How can a small helical protein grip a surface where aromatic and aliphatic side chains lie among charged ones, mostly lysines? Burying the former is favorable, but taking water away from the latter has a cost. The target here is an MGA (M protein trans-acting positive regulator) HTH domain-containing protein from Clostridium septicum.

Target: MFKENLLESSEKIEIEILKTLYINNGNFSKYNFCNELHISFPTLKLYIKNINMMFSNHCNGQASIHIIKETILLKYKTDISLDNFISIYRKFIKI

Starting 87-residue binder: SEEEIIKAAEKVIDKADDLVDEAMEAAEQGGKGYDELLKKQKKIEKEAKALQKRLKGLSPKNQKEYQQKLDFDMKSLDEAMKNIKNA

Structure prediction before any mutation:
């Protein structure tokens, strides 16, 4: 129960980070992320590291999340469409 | 000037952010370099305390904004340092 809930909670937060970045044109404030997700900034950094590892492993690094001062920035190559991003997202949820 | 105070605040915030990264790396390495990081933390805390008095020279809106940002990054640094002890 605790192990299963922890894994689902981590995946939910990572998905929420991706949704928020995508909806906000690839950028969002670290202050707002931490406030809305009720997590610390070091914890947010760990989630971002995990997402970037997933992009590296499953998308050939076609997307990555960068921290530039207070801005969390999602970068992706111009050939990644919304459909491809949603497909990655759904694959992440299933795994 | 207000611009000078804001630049000073951003510099302290940037230093705290950089140290958070160093502290997180140290936690992954079993706490290597903790004493050096603690010295850096105490130095930044002194700079943050001095900055708080200067923030009173900002407009009420800017004072609130930069006080909140400073508090956020100093708390983040404190958590990252505590995580080294728990690593």
């Amino acid at each position: 129960m605790f192990k299963e809930n922890l894994l689902e909670s981590s995946e939910k937060i990572e998905i929420e980070i991706l949704k928020t970045l995508y909806i906000n044109n690839g950028n969002f404030s670290k202050y707002n992320f931490c406030n809305e997700l009720h997590i610390s900034f070091p914890t947010l950094k760990l989630y971002i590291k995990n997402i970037n590892m997933m992009f590296s492993n499953h998308c050939n690094g076609q997307a990555s999340i960068h921290i530039i001062k207070e801005t969390i920035l999602l970068k992706y190559k111009t050939d990644i469409s919304l459909d491809n991003f949603i497909s990655i997202y759904r694959k992440f949820i299933k795994i | 000037s207000e611009e000078e105070i804001i630049k000073a605040a951003e510099k302290v915030i940037d230093k705290a952010d950089d140290l958070v990264d160093e502290a997180m790396e140290a936690a992954e390495q079993g706490g290597k370099g903790y004493d050096e990081l603690l010295k850096k933390q105490k130095k930044i805390e002194k700079e943050a305390k001095a900055l708080q008095k200067r923030l009173k020279g900002l407009s009420p809106k800017n004072q609130k904004e930069y006080q909140q940002k400073l508090d956020f990054d100093m708390k983040s640094l404190d958590e990252a340092m505590k995580n080294i002890k728990n690593a």

All structures and binding effects below are computed, not measured. Each mutant is built from the best design so far and compared with it.

Problem: Say we engineer K43A into binder helix 2, where Lys43 has no steady target contact. Is the prediction a gain, a loss or no real change in binding?

Solution: A gain, and K43A is kept. Ala43 also makes no steady contact. Elsewhere, binder Asp14 gains a salt bridge to target Lys69 and binder Asp73 packs on target Tyr31, while binder Phe72 leaves target Lys30. Any effect seems indirect.

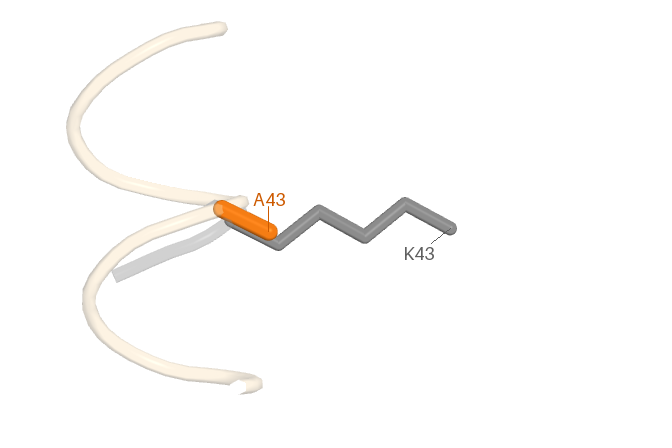
K43A, with no target residue near enough to draw; close-ups show old side chains in gray, new ones in orange and target residues in blue. Throughout, dashed lines are the polar contacts of just the one model drawn; some don't hold up in repeat predictions, and the text doesn't count them.

Problem: Binder Asp17, in helix 1, now packs on target Phe41. What is the expected outcome of D17N?

Solution: Probably improved binding, so D17N stays. Asn17 hydrogen-bonds to target Lys30, and binder Glu79 gains packing on target Pro42. A neutral amide may sit more easily than a charge beside the aromatic ring.

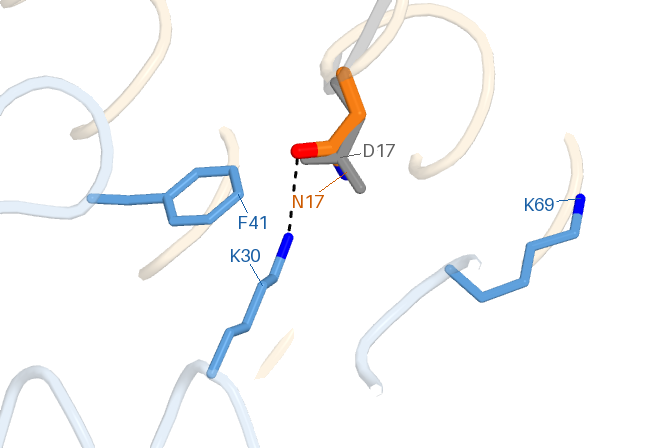
D17N with target Lys30, Phe41 and Lys69.

Problem: Binder Asp14, in helix 1, packs against target Lys69 and forms a salt bridge with it. Is the binder improved by D14G?

Solution: It appears not; predicted binding worsens greatly. Gly14 makes no steady contact, and binder Asp73 stops packing on target Tyr31. The lost charge pair is a likely cause, and glycine may also loosen the helix.

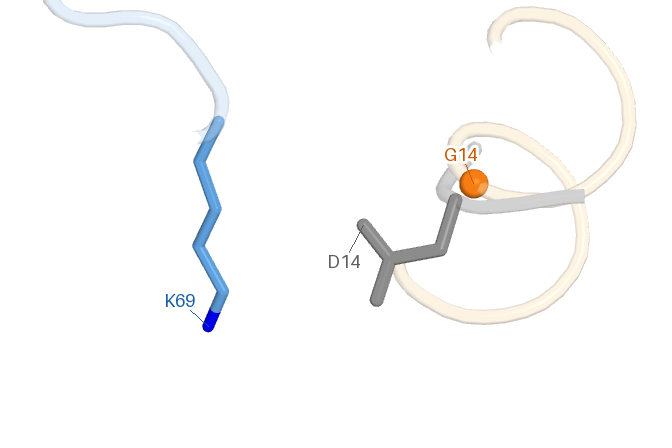
D14G with target Lys69.

Problem: Binder Asp21, Glu28 and Asp73 form salt bridges with target Lys45, Lys49 and Lys30, respectively, and Asp73 also contacts target Tyr31. Does D21S/E28V/D73S reduce the predicted hold?

Solution: Yes, sharply. No reliable bound arrangement emerges. Removing three partners for the target's lysines is plausibly too much, though their separate costs are unknown.

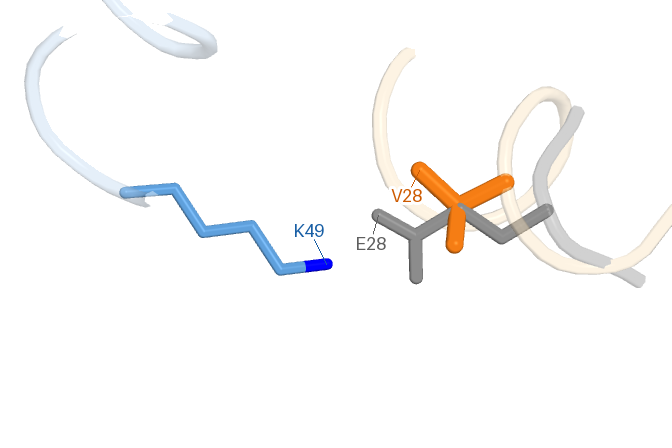
E28V, overlaid on the earlier design's pose, with target Lys49.

Problem: Binder Glu28, in helix 1, pairs with target Lys49. Would E28D be worth keeping?

Solution: Not especially; predicted binding barely changes, and Glu28 stays. Asp28 makes the same salt bridge, suggesting that either acid can reach.

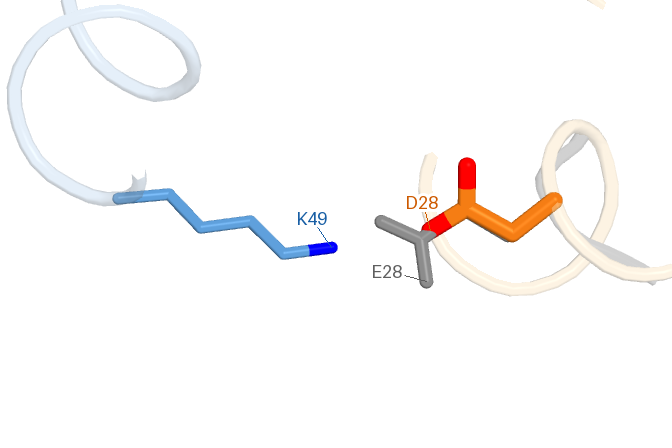
E28D with target Lys49.

Problem: The binder's own Lys69, in helix 3, packs on target Tyr31 and pairs with target Glu70. Say we introduce K69E: gain, loss or no real change?

Solution: A predicted loss. Glu69 bonds to target Lys30 and Tyr31 instead, and some new packing appears nearby. However, binder Asp14, Asn17 and Asp73 lose polar bonds to target Lys69, Lys30 and Tyr31, respectively. Giving up the Glu70 salt bridge and disturbing this network probably outweighs the gains.

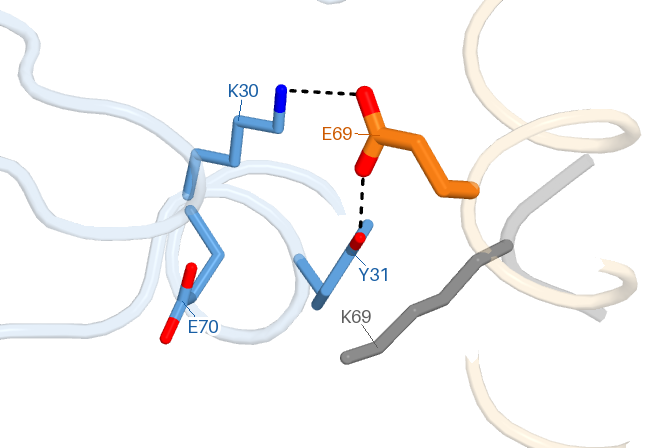
K69E with target Lys30, Tyr31 and Glu70.

Problem: In binder helix 3, Lys69 contacts target Tyr31 and Glu70, Glu79 contacts target Ser40 and Pro42, and Ala80 grazes Pro42. What is expected of K69A/E79M/A80R?

Solution: Probably much diminished binding. The complex cannot be modelled with confidence. Lost polar contacts or an arginine facing a lysine-rich surface could be responsible.

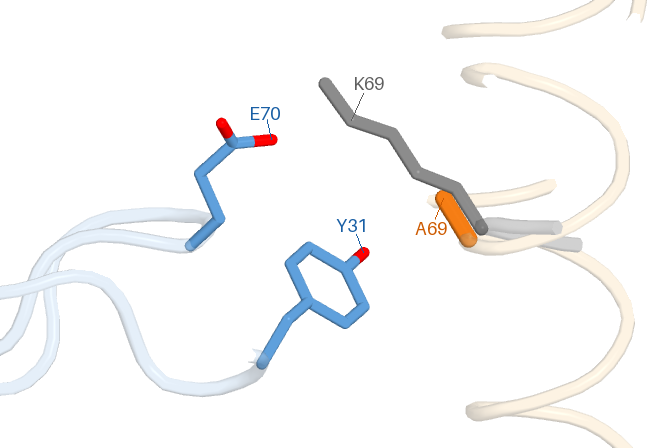
K69A, overlaid on the earlier design's pose, with target Tyr31 and Glu70.

Problem: Binder Glu28 pairs with target Lys49, Asp73 contacts target Lys30 and Tyr31, and Ser76 rests on target Phe41. Is the binder improved by E28D/D73W/S76A?

Solution: It appears not; predicted binding falls steeply, and the binder's placement is uncertain. Since E28D alone is tolerated, suspicion falls on the other two mutations, especially the bulky ring replacing an acid.

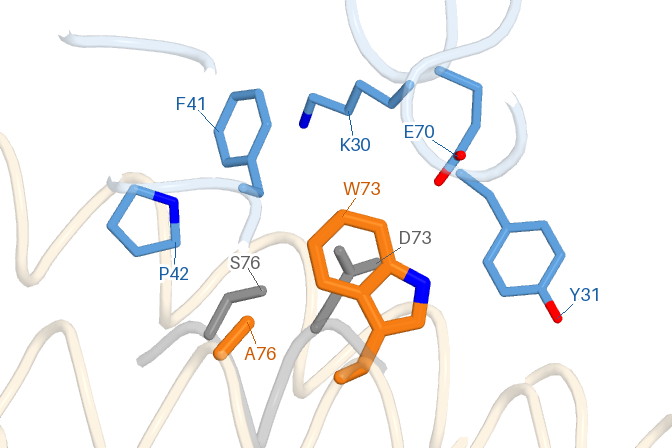
D73W and S76A with target Lys30, Tyr31, Phe41, Pro42 and Glu70.

Problem: Binder Asp14 pairs with target Lys69, Asn17 bonds to target Lys30, and binder Lys69 contacts target Tyr31 and Glu70. Does D14S/N17D/K69R weaken the modelled hold?

Solution: Yes, greatly. Arg69 keeps the Glu70 salt bridge and Asp17 finds target Lys45, but Ser14 has no steady partner. Binder Asp73 also leaves target Tyr31, and Glu79 loses its bond to target Ser40. The result fits the earlier single mutants at 14 and 17, and leaves arginine's own effect unknown.

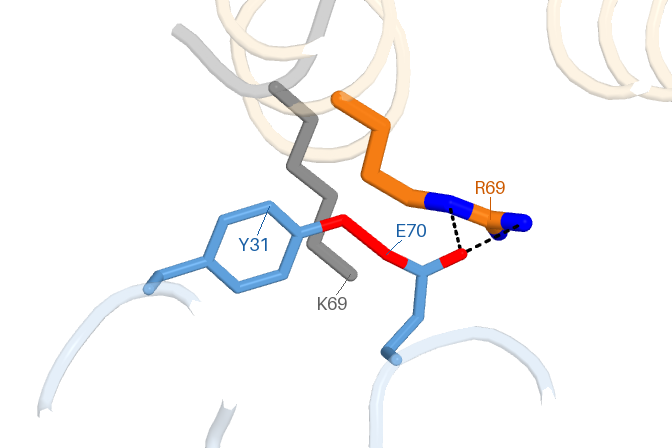
K69R with target Tyr31 and Glu70.

Problem: Binder Met24, in helix 1, packs on target Pro42, Lys45 and Leu46. Would M24Y be worth adopting?

Solution: No, predicted binding declines sharply, leaving no dependable pose. Flexible methionine probably fits a niche that a rigid, larger ring cannot.

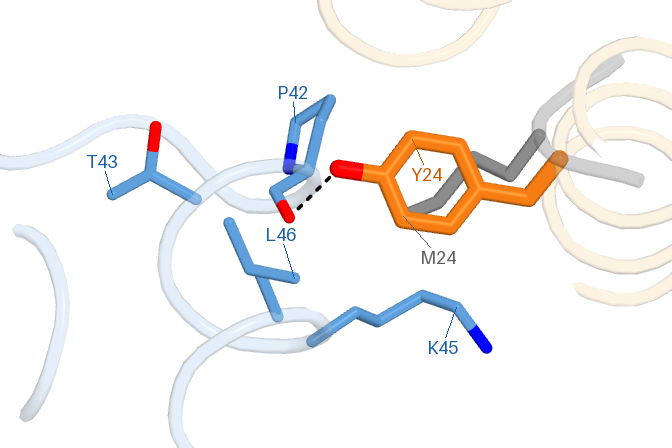
M24Y with target Pro42, Thr43, Lys45 and Leu46.

Problem: Binder Lys69 and Asp73 pair with target Glu70 and Lys30 and both touch target Tyr31, while binder Ala80 grazes target Pro42. Say we make K69L/D73Q/A80Y: gain, loss or no real change?

Solution: A large predicted loss, with no convincing complex. Two charge pairs become impossible and position 80 grows bulky; either could matter.

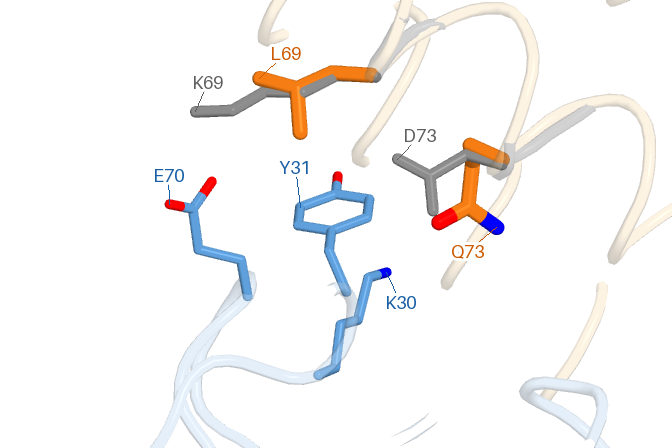
K69L and D73Q, overlaid on the earlier design's pose, with target Lys30, Tyr31 and Glu70.

Problem: Binder Asp14, Glu28 and Asp73 pair with target Lys69, Lys49 and Lys30, respectively, and Asp73 also contacts target Tyr31. What is expected of D14N/E28W/D73E?

Solution: Probably far weaker binding. Asn14 only brushes target Lys69, Trp28 finds no steady contact, and Glu73 keeps Lys30 but loses Tyr31. The two missing salt bridges are a plausible cause.

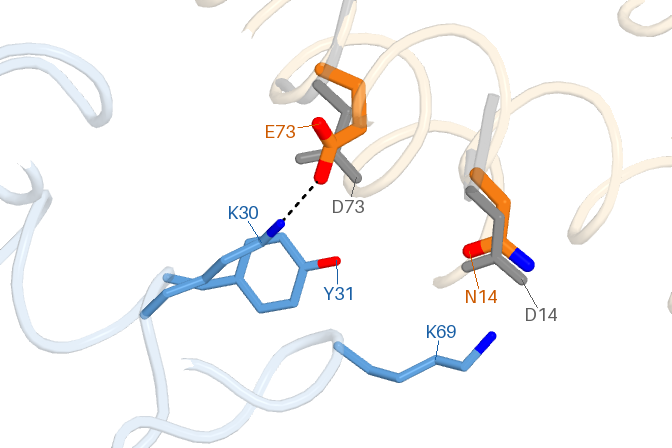
D73E and D14N with target Lys30, Tyr31 and Lys69.

Problem: Binder Ala80, in helix 3, lies just within reach of target Pro42. Is the binder improved by A80W?

Solution: It appears not; predicted binding is much worse, and the pose is unresolved. There may be little room here, which would also fit the mutants carrying Arg80 and Tyr80.

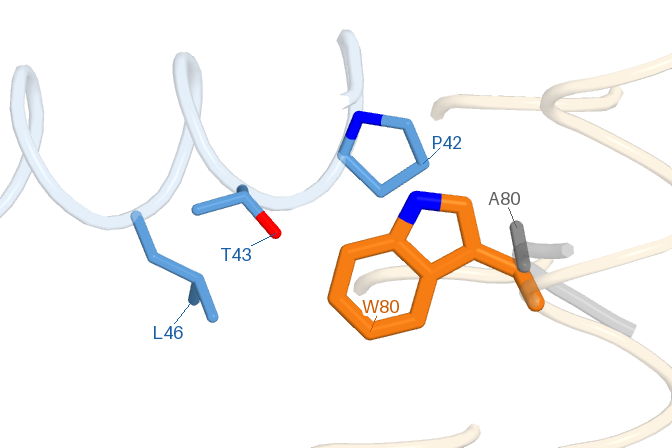
A80W, overlaid on the earlier design's pose, with target Pro42, Thr43 and Leu46.

Problem: Binder Glu79, in helix 3, hydrogen-bonds to target Ser40 and packs on target Pro42. Does E79D reduce the predicted hold?

Solution: No, it is about the same, and Glu79 stays. Asp79 packs on both residues without the hydrogen bond. Binder Asp73 leaves target Tyr31 while Phe72 regains target Lys30, so these contacts seem somewhat negotiable.

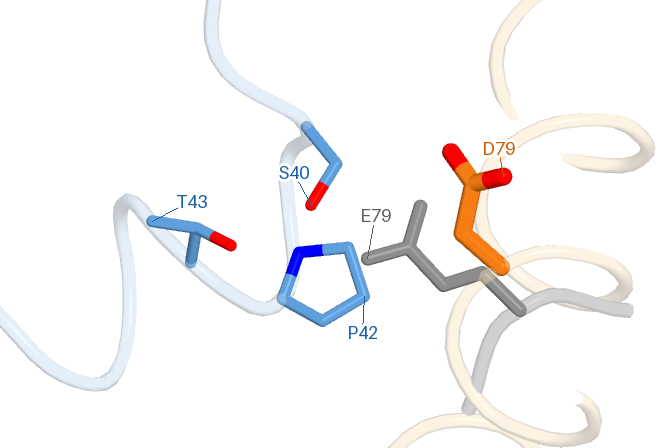
E79D with target Ser40, Pro42 and Thr43.

Problem: Binder Asp14, Asp21 and Lys69 pair with target Lys69, Lys45 and Glu70, respectively, and binder Lys69 also rests on target Tyr31. Would D14G/D21E/K69P be worth keeping?

Solution: No, predicted binding drops steeply, and no trustworthy pose is found. D14G is already costly alone, and proline probably distorts helix 3, so little can be said of D21E.

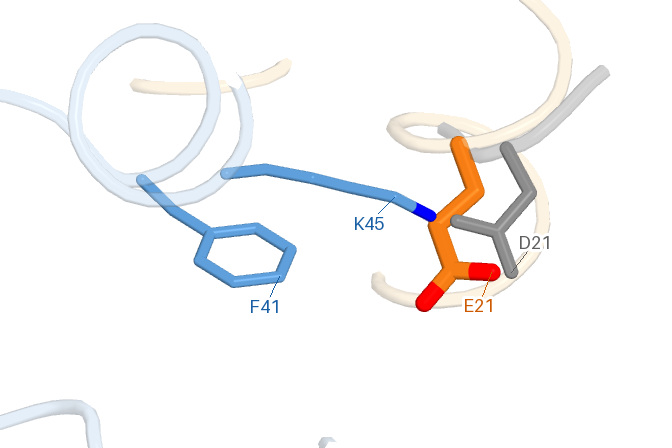
D21E with target Phe41 and Lys45.

Problem: Binder Val20, in helix 1, packs on target Lys45, while Ile13 in helix 1 and Gln68 in helix 3 have no steady target contact. Say we engineer I13M/V20L/Q68F: gain, loss or no real change?

Solution: A predicted gain, and all three are carried forward. Leu20 reaches target Phe41 as well as Lys45, Phe68 packs on target Tyr31, and Met13 brushes that ring. Fuller nonpolar cover of the two aromatics probably helps, though no single mutation can be credited.

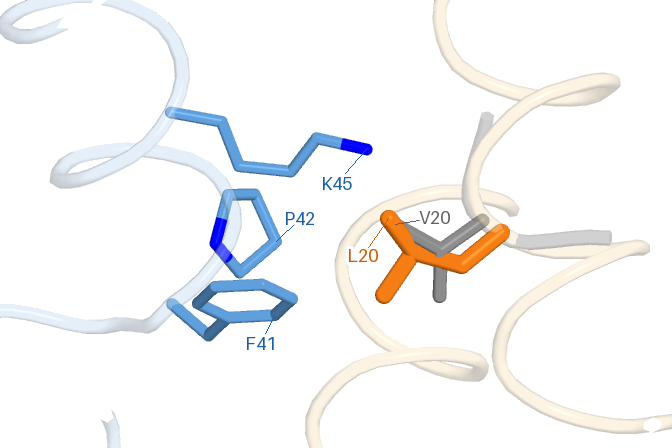
V20L with target Phe41, Pro42 and Lys45.

Problem: Binder Lys69 still contacts target Tyr31 and Glu70. What is expected of K69E in this new background?

Solution: Probably diminished binding. Glu69 packs on Tyr31 but forms no salt bridge. Binder Asn17 and Asp73 again lose their hydrogen bonds, and Leu20 leaves target Phe41. An acid seems poorly suited to the neighborhood of target Glu70.

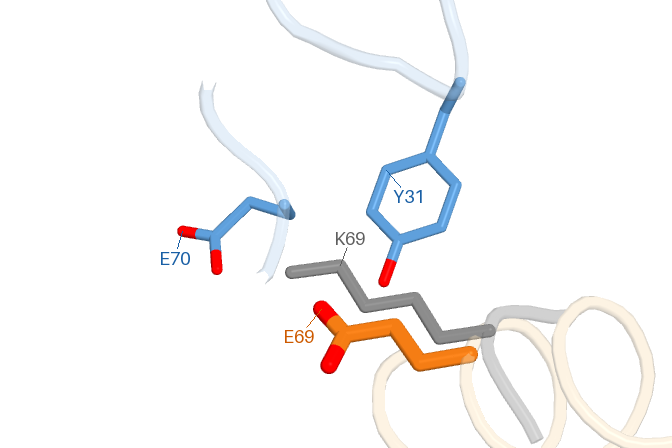
K69E with target Tyr31 and Glu70.

The best design overall carries I13M/D17N/V20L/K43A/Q68F. It is predicted to bind far better than the starting binder, with a confidently modelled interface.

Final binder: SEEEIIKAAEKVMDKANDLLDEAMEAAEQGGKGYDELLKKQKAIEKEAKALQKRLKGLSPKNQKEYQFKLDFDMKSLDEAMKNIKNA

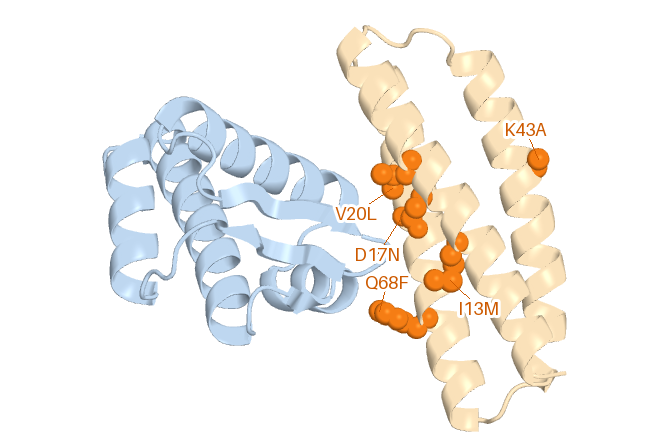
The final complex, with the target in pale blue, the binder in pale orange and side chains that differ from the start as orange spheres.

The predictions favor a nonpolar patch bordered by matched charges, supplied by binder helices 1 and 3. Binder Leu20, Phe68, Phe72 and Ser76 together cover target Tyr31, Cys34 and Phe41, while flexible Met24 fits against target Pro42, Lys45 and Leu46. Acids at binder positions 14, 21, 28 and 73 meet target Lys69, Lys45, Lys49 and Lys30, respectively, with the clearest individual evidence at 14. Binder Lys69 complements target Glu70, neutral Asn is preferred to Asp at 17, and either acid serves at 28 or 79. The predictions argue against removing the acids that face the target's lysines, reversing the charge at binder position 69, or placing large rings at 24 or 80.